Scientist: The target is a phage head closure protein from Listeria: MEIGQLDTRITFNKKVQRKDDNGELKKVLAPTFSCWAEVRRATAKEFKEAEGRSTKITFAVRQQQQKKIETDMVITFEGGNFEVVETLPDYRKKELFLIKGELVEW

The starting binder is a nanobody, numbered sequentially like the target: QVQLQESGGGLVQPGGSLRLSCAASGFPIRLYLMSWVRQAPGEGREWVSSILAIVNTTYYADSVKGRFTIARDNVKNTLYLLMDSLKSDDTAVYYCARYRGTRDSRKIDYWGQGTQVTVSS

Folding the sequences together gives this model.
Amino acid sequence: MEIGQLDTRITFNKKVQRKDDNGELKKVLAPTFSCWAEVRRATAKEFKEAEGRSTKITFAVRQQQQKKIETDMVITFEGGNFEVVETLPDYRKKELFLIKGELVEW
Amino acid sequence: QVQLQESGGGLVQPGGSLRLSCAASGFPIRLYLMSWVRQAPGEGREWVSSILAIVNTTYYADSVKGRFTIARDNVKNTLYLLMDSLKSDDTAVYYCARYRGTRDSRKIDYWGQGTQVTVSS
Repeated sequence: MEIGQLDTRITFNKKVQRKDDNGELKKVLAPTFSCWAEVRRATAKEFKEAEGRSTKITFAVRQQQQKKIETDMVITFEGGNFEVVETLPDYRKKELFLIKGELVEW
Repeated sequence: QVQLQESGGGLVQPGGSLRLSCAASGFPIRLYLMSWVRQAPGEGREWVSSILAIVNTTYYADSVKGRFTIARDNVKNTLYLLMDSLKSDDTAVYYCARYRGTRDSRKIDYWGQGTQVTVSS
């Protein structure tokens, strides 16, 4: 893969608890780092195998980012929030690390 | 409160066209998987098309591919289904649906009353 295919900026967040103005604990997203990614959508076949219900997308990042990524993180992309549900190496392009995220309300 | 209101159905002849609309309130459609689902008399519900606008991606059932187009207007918060080359077996009530995309519960959590499409000569 050429570096030009990692054309999308994404932000990894940790879930943290902070007190609001009323002193109540609330979970919020705290940015940790950002990096370049390729956003991979489900194919029509994969989407039909999910019975038309998938909100999962795959983010491909450089392998070197792997050590920064934890499975309890949330990715922010285009104003949406994606909980990390799976991470794995890209067996086809070994310079990449894949993160499957699922779109969630936050 | 979340509401979905379908409209635009009607009676058309084979080969005709219709545009269905789904006005959404209470949530931004851009941040959800939105779908059209139809139910013919005496049948179960059949998935027709979905859009995941945040990644600008659309999906279609084989039975409607090339004839139907799903679209949205994020400003009006409205989902559309443009139906061309209609056939008699497209006759159904068409529902707009929002899919809840949490990993713990992935179900259609809202849809409206539906709009009737009848294709008959």

Colleague: Every structure and binding outcome here comes from computation, and none from measurement.

Scientist: Should I expect Tyr59Lys + Tyr99Trp in the binder to boost binding?

Colleague: No, expect a steep decline. Tyr59 in CDR2 normally hydrogen-bonds to the backbone of target Ala42 and rests against target Ala44 and Phe47, while Tyr99 in CDR3 lies against target Arg53. The mutant cannot be placed reliably on the target. Lysine may suit the nonpolar patch poorly, but either edit could be responsible.

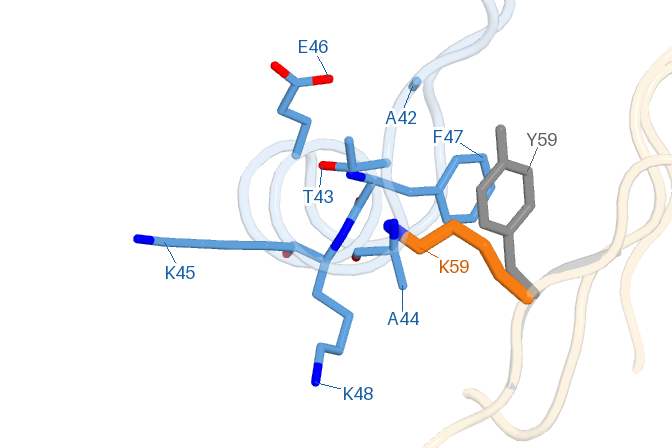
Tyr59Lys laid onto the earlier design's pose, with the old side chain gray, the new one orange and target residues, including Ala42, Ala44 and Phe47, blue. Throughout, dashed lines are the polar contacts of just the one model drawn; the discussion ignores those that don't recur across predictions.

Scientist: Does Tyr99Phe improve binding to the target?

Colleague: Yes, it is predicted to, and this mutant becomes the running best. The ring lies against target Arg53 with or without its hydroxyl. Farther along CDR3, Thr102 gains hydrogen bonding to target Glu102, and binder Arg103 also meets that glutamate. The benefit may come from how the loop settles, since the contact at position 99 doesn't explain it.

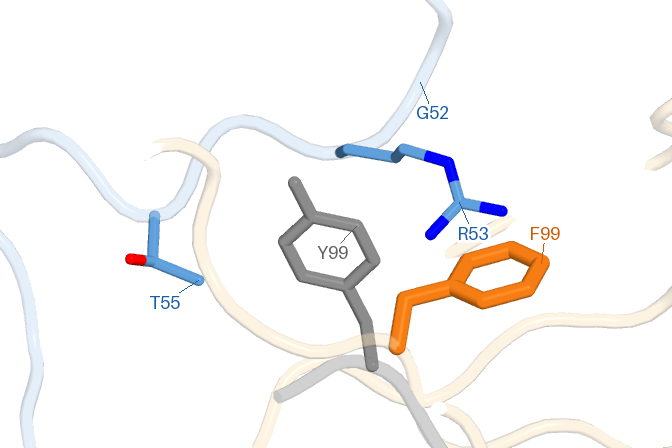
Tyr99Phe beside target Gly52, Arg53 and Thr55.

Scientist: After Ile54Phe + Val55Asp, does the binder bind more or less avidly?

Colleague: Far less avidly, the prediction suggests, and no dependable complex emerges. In the running best, these CDR2 residues cover a partly hydrophobic surface: Ile54 meets target Glu78 and Phe82, and Val55 meets target Arg41, Ile57 and Phe77. Burying aspartate there could be costly, and phenylalanine could crowd the site, but their effects aren't separated.

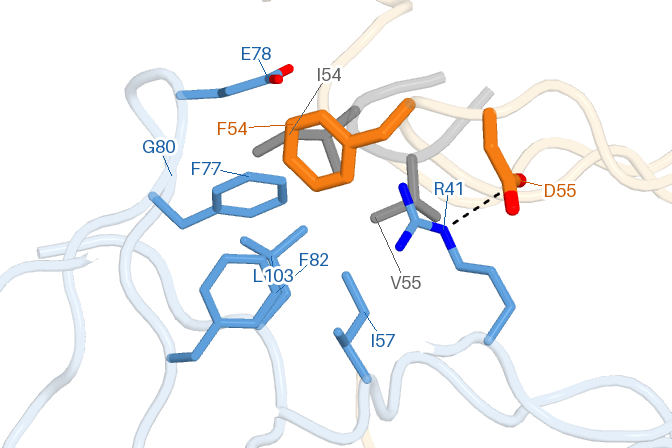
Ile54Phe + Val55Asp among target Arg41, Ile57, Phe77, Glu78 and Phe82.

Scientist: How's binding affected by Ile54Leu + Gly101Glu?

Colleague: Very negatively, as modelled. Leu54 keeps target Phe82 but trades Glu78 for Phe77, and neighbouring binder Val55 loses target Ile57 and its backbone hydrogen bond to target Arg41. In CDR3, Glu101 only grazes the target, as glycine does, yet brings negative charge near target Glu102. A disturbed CDR2 or charge repulsion could account for the drop.

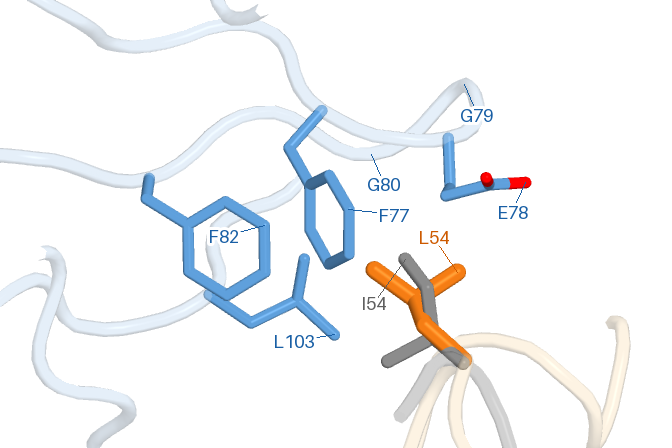
Ile54Leu near target Phe77, Glu78 and Phe82.

Scientist: Suppose Leu33Phe + Arg103Ile were introduced. What would happen to binding?

Colleague: It would be expected to weaken sharply. Leu33 in CDR1 fits among target Phe47, Arg53 and Thr55, while Arg103 in CDR3 contacts target Val85 and Glu102. The mutant has no trustworthy bound arrangement, so crowding by the larger ring and loss of the arginine's contacts remain guesses.

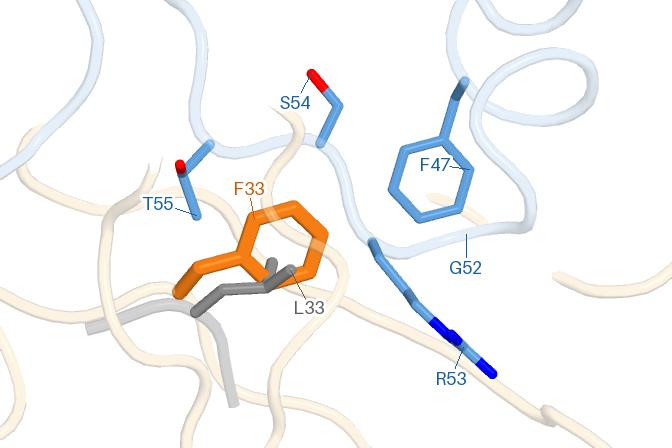
Leu33Phe with target Phe47, Arg53 and Thr55.

Scientist: If Leu52Lys + Ile54Val went into the binder, would the complex be more or less stable?

Colleague: Much less stable, by prediction. Leu52 in CDR2 only brushes target Thr55, Ile57 and Leu103, but lysine would bring a charge to that largely nonpolar spot. Valine shortens the side chain that reaches target Glu78 and Phe82. Either might hurt, though the mutant's placement is too uncertain to tell.

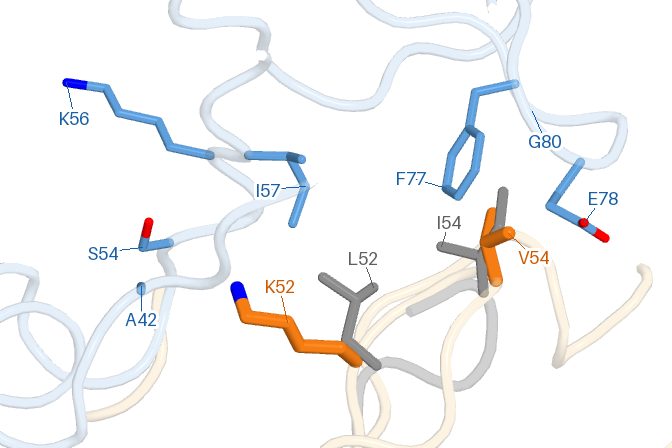
Leu52Lys + Ile54Val laid onto the earlier design's pose, near target Ile57, Phe77 and Glu78.

Scientist: Should I expect Tyr59Met to boost binding?

Colleague: No, expect a large decline. This edit alone leaves the binder without a convincing position on the target. Methionine is hydrophobic, so that property is apparently insufficient. I infer that the site favors tyrosine's flat ring against target Ala44 and Phe47, its hydrogen bond to the target Ala42 backbone, or both.

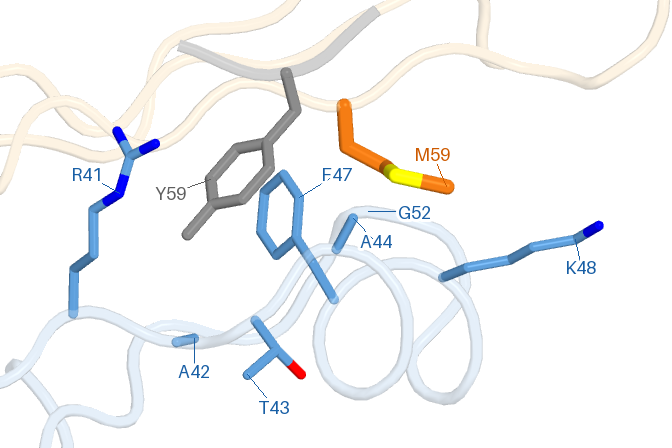
Tyr59Met beside target Ala42, Ala44 and Phe47.

Scientist: Does Gly101Ala + Ile108Tyr improve binding?

Colleague: Yes, computed binding improves, and both CDR3 edits join Phe99 in the running best. Where glycine hardly reaches the target, Ala101 touches target Val104 and makes a backbone-to-backbone hydrogen bond with target Glu105. Ile108 has no steady partner, whereas Tyr108 lies against target Gly52 and Arg53 and hydrogen-bonds to the Gly52 backbone. Binder Arg100 also gains a salt bridge to target Glu105. Both edits plausibly contribute, but neither is isolated.

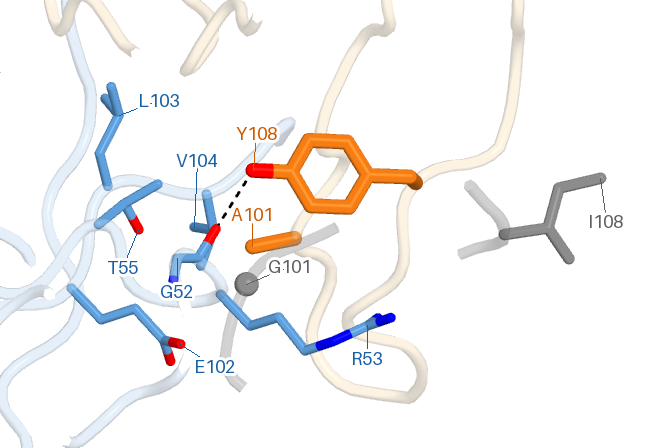
Gly101Ala + Ile108Tyr with target Gly52, Arg53, Glu102 and Val104.

Scientist: After Ser50Ile + Thr57Val, does the binder hold the target more or less avidly?

Colleague: Much less avidly, it seems from the prediction. In CDR2, Ile50 keeps serine's contact with target Phe47 and adds Gly52, while Val57 meets target Arg41 as threonine does. However, binder Leu33 loses target Phe47, and framework Trp47 loses target Lys48. Added bulk at position 50 may displace these neighbours from the target helix, though the second edit could matter too.

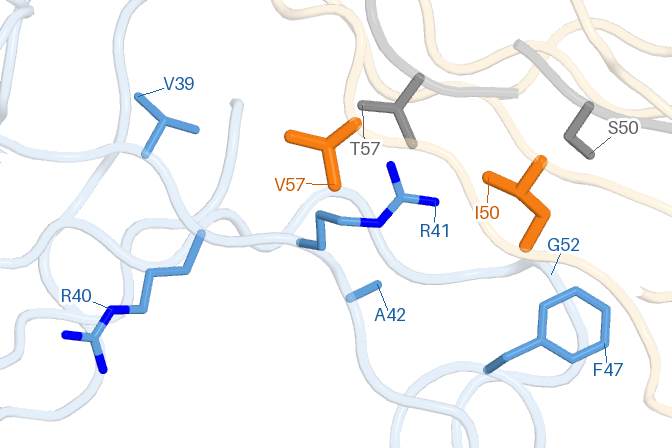
Ser50Ile + Thr57Val near target Arg41, Phe47 and Gly52.

Scientist: How's binding affected by Tyr32Lys + Tyr108Ser?

Colleague: Negatively, in the prediction. In CDR1, Lys32 replaces tyrosine's hydrogen bond to target Glu105 with a salt bridge, while binder Arg30 loses its salt bridge to target Glu78. Ser108 gives up the contacts with target Gly52 and Arg53. The new charge pair apparently doesn't repay those losses.

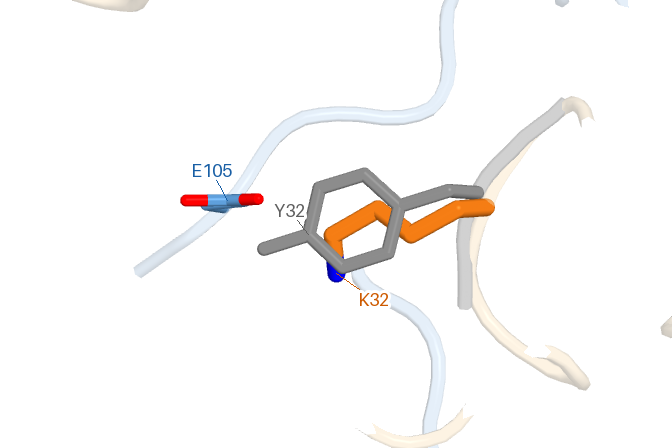
Tyr32Lys beside target Glu105.

Scientist: Suppose Tyr32Phe + Ile54Arg were introduced. What would happen?

Colleague: Predicted binding would weaken greatly. Lacking the hydroxyl, Phe32 loses the hydrogen bond to target Glu105 and scarcely reaches it. Arg54 hydrogen-bonds to the target Glu78 backbone but abandons isoleucine's contacts with target Phe82 and Leu103, and binder Val55 comes away from target Arg41. Both polar and hydrophobic losses may count here.

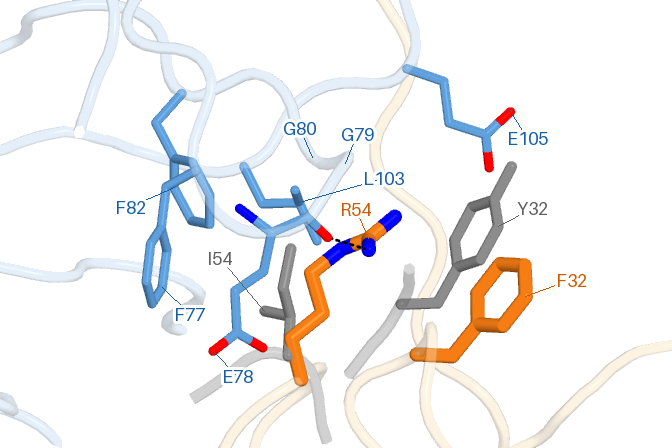
Tyr32Phe + Ile54Arg with target Glu78, Gly80, Phe82 and Glu105.

Scientist: If Phe99Tyr went in, would the complex be more or less stable?

Colleague: About equally stable, as computed, so Phe99 stays. Either ring rests against target Arg53 and Thr55. Tyrosine adds a hydrogen bond to the target Arg53 backbone, perhaps only offsetting the cost of taking its hydroxyl out of water. Phenylalanine's earlier advantage seems to depend on the surrounding loop.

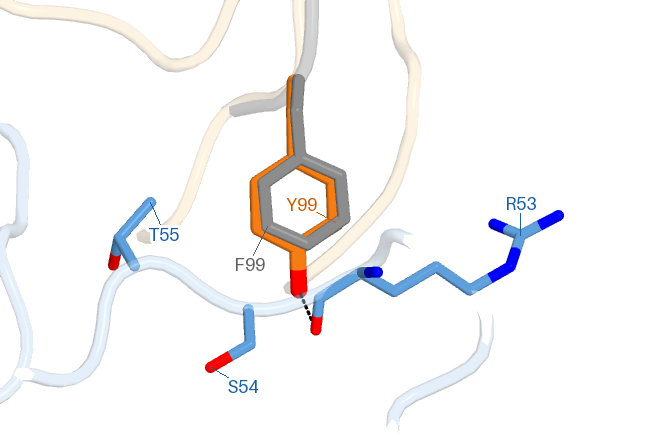
Phe99Tyr next to target Arg53, Ser54 and Thr55.

Scientist: Should I expect Thr57Tyr + Phe99Glu to boost binding?

Colleague: No, expect a severe decline. Tyr57 reaches beyond target Arg41 to Arg40 and Ile57, but binder Val55 loses its hold on that same Arg41. Glu99 still touches target Arg53, without forming a salt bridge, and loses target Thr55. Crowding in CDR2 and removal of the CDR3 ring are both plausible causes.

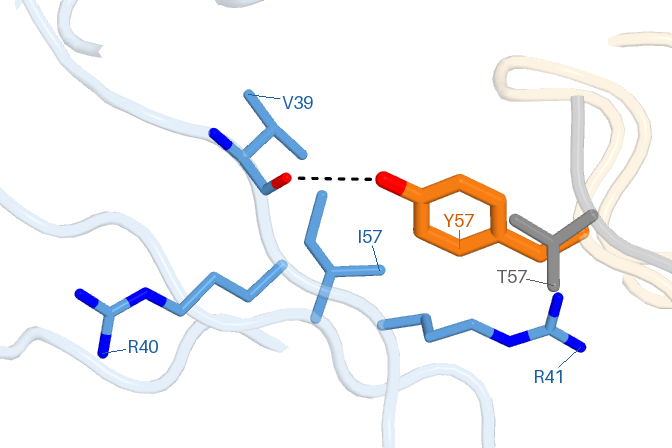
Thr57Tyr among target Val39, Arg40, Arg41 and Ile57.

Scientist: Does Tyr108Phe improve binding to the target?

Colleague: No, it's predicted to be roughly neutral, and the running best keeps Tyr108. Phenylalanine loses the contact and hydrogen bond with target Gly52 but stays against target Arg53. That suggests the hydroxyl is dispensable, and whatever this position contributes comes mainly from the ring.

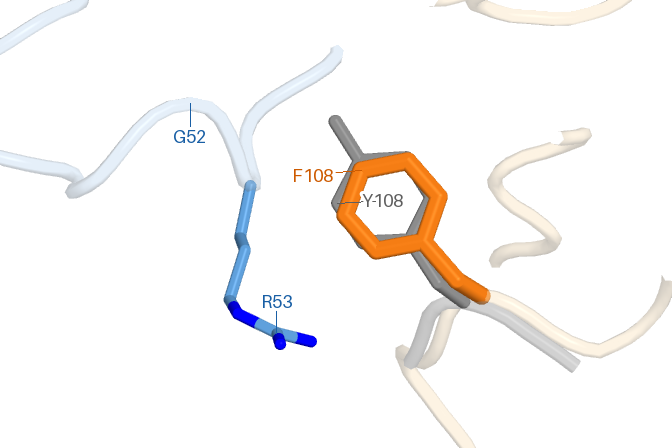
Tyr108Phe beside target Gly52 and Arg53.

Scientist: After Thr57Ala + Ala101Val, does the binder bind more or less avidly?

Colleague: More avidly, the modelling suggests, and both edits enter the running best. Ala57 still touches target Arg41, and the backbone hydrogen bond to that arginine passes from binder Val55 to Asn56. Val101 retains alanine's interactions with target Val104 and Glu105 and adds contact with target Glu102. Valine may fill that space more fully, but the credit belongs to the pair.

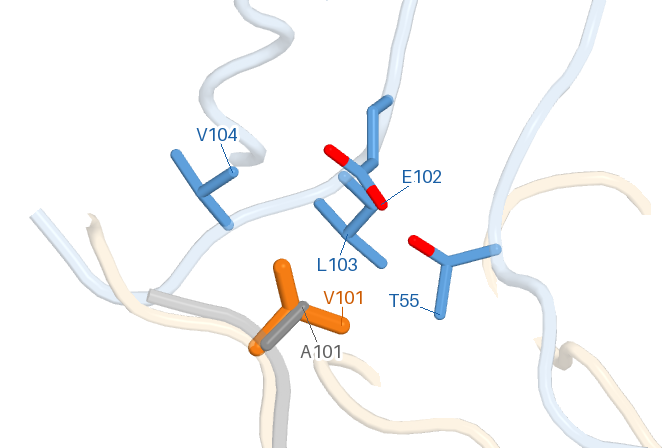
Ala101Val with target Thr55, Glu102, Leu103 and Val104.

Scientist: How's binding affected by Leu52Tyr + Val101Asn?

Colleague: Negatively, and by a wide predicted margin. Leu52 touches target Thr55, whereas Tyr52 also bonds to its backbone and reaches target Ile57 and Leu103. Asn101 hydrogen-bonds to target Thr55, Glu102 and Leu103, but gives up valine's contact with target Val104 and the backbone bond to Glu105. Burying these polar groups may cost more than their new bonds return.

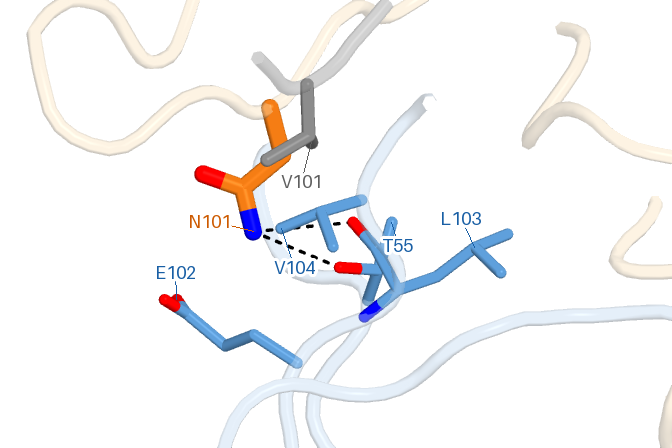
Val101Asn with target Thr55, Glu102, Leu103 and Val104.

Scientist: Suppose Pro28Ser + Phe99Tyr were introduced. What would happen to binding?

Colleague: Little change is expected, so neither edit is kept. Position 28 in CDR1 has no lasting target contact as proline or serine. Tyr99 keeps target Arg53 and Thr55, drops Ser54 and again bonds to the Arg53 backbone. Either ring appears to serve in this loop.

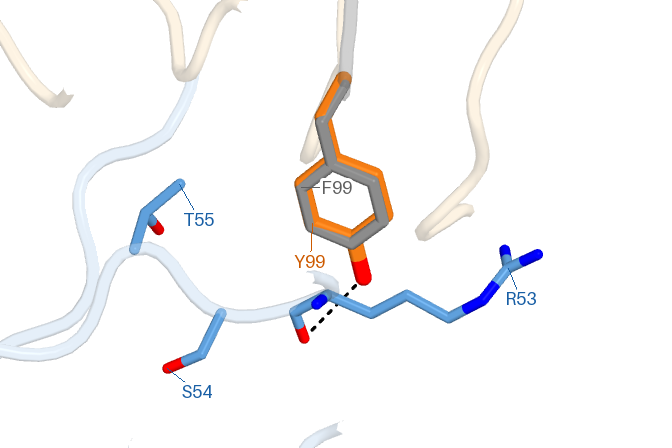
Phe99Tyr near target Arg53, Ser54 and Thr55.

Scientist: If Leu33Tyr went in, would the complex be more or less stable?

Colleague: Far less stable, as modelled. Tyr33 keeps leucine's contact with target Phe47, reaches target Ser54 and hydrogen-bonds to target Thr55. Meanwhile, binder Leu52 and Phe99 lose that threonine, and binder Arg103 ends up near the like charge of target Lys15. The larger ring seems to make its contacts at its neighbours' expense.

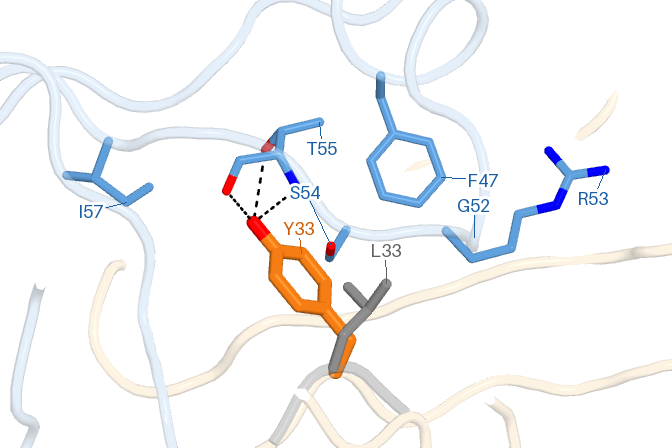
Leu33Tyr among target Phe47, Ser54 and Thr55.

Scientist: Which design comes out best overall?

Colleague: The one carrying Thr57Ala + Tyr99Phe + Gly101Val + Ile108Tyr relative to the start. It has a confidently modelled interface and is predicted to bind far better than the starting nanobody. Its sequence is: QVQLQESGGGLVQPGGSLRLSCAASGFPIRLYLMSWVRQAPGEGREWVSSILAIVNATYYADSVKGRFTIARDNVKNTLYLLMDSLKSDDTAVYYCARFRVTRDSRKYDYWGQGTQVTVSS

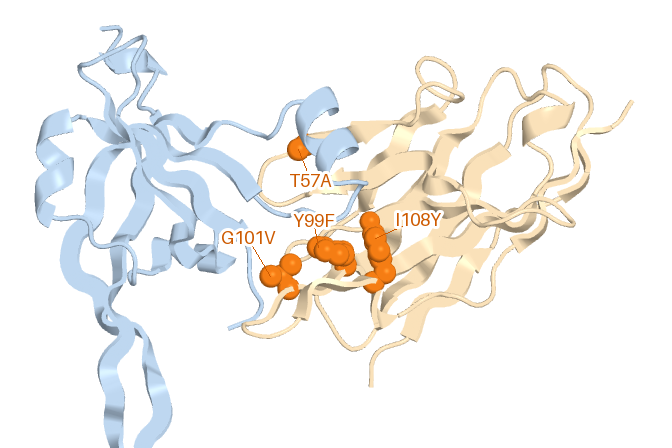
The whole final complex, with the target pale blue, the binder pale orange and the side chains that differ from the start as orange spheres.

Scientist: What does this target want from a binder?

Colleague: Around target Phe47, the predictions favor binder Tyr59 and Leu33, each supported by a single-edit mutant. They also favor aliphatic residues at binder positions 52, 54 and 55, facing target Thr55, Ile57, Phe77 and Phe82, and small residues at binder 50 and 57, although that evidence comes from paired edits.

In CDR3, they favor phenylalanine or tyrosine at 99 and 108 against target Arg53, and a compact nonpolar residue such as valine at 101 beside target Val104. The best design also keeps polar partners for the target's charges: binder Arg30 for Glu78, Tyr32 and Arg100 for Glu105, Arg106 for Glu102, and Asp62 for Lys48.

They argue against aromatic bulk at binder 33, replacing Tyr59, putting charges into the hydrophobic part of CDR2, and adding hydrogen bonds at the price of existing packing.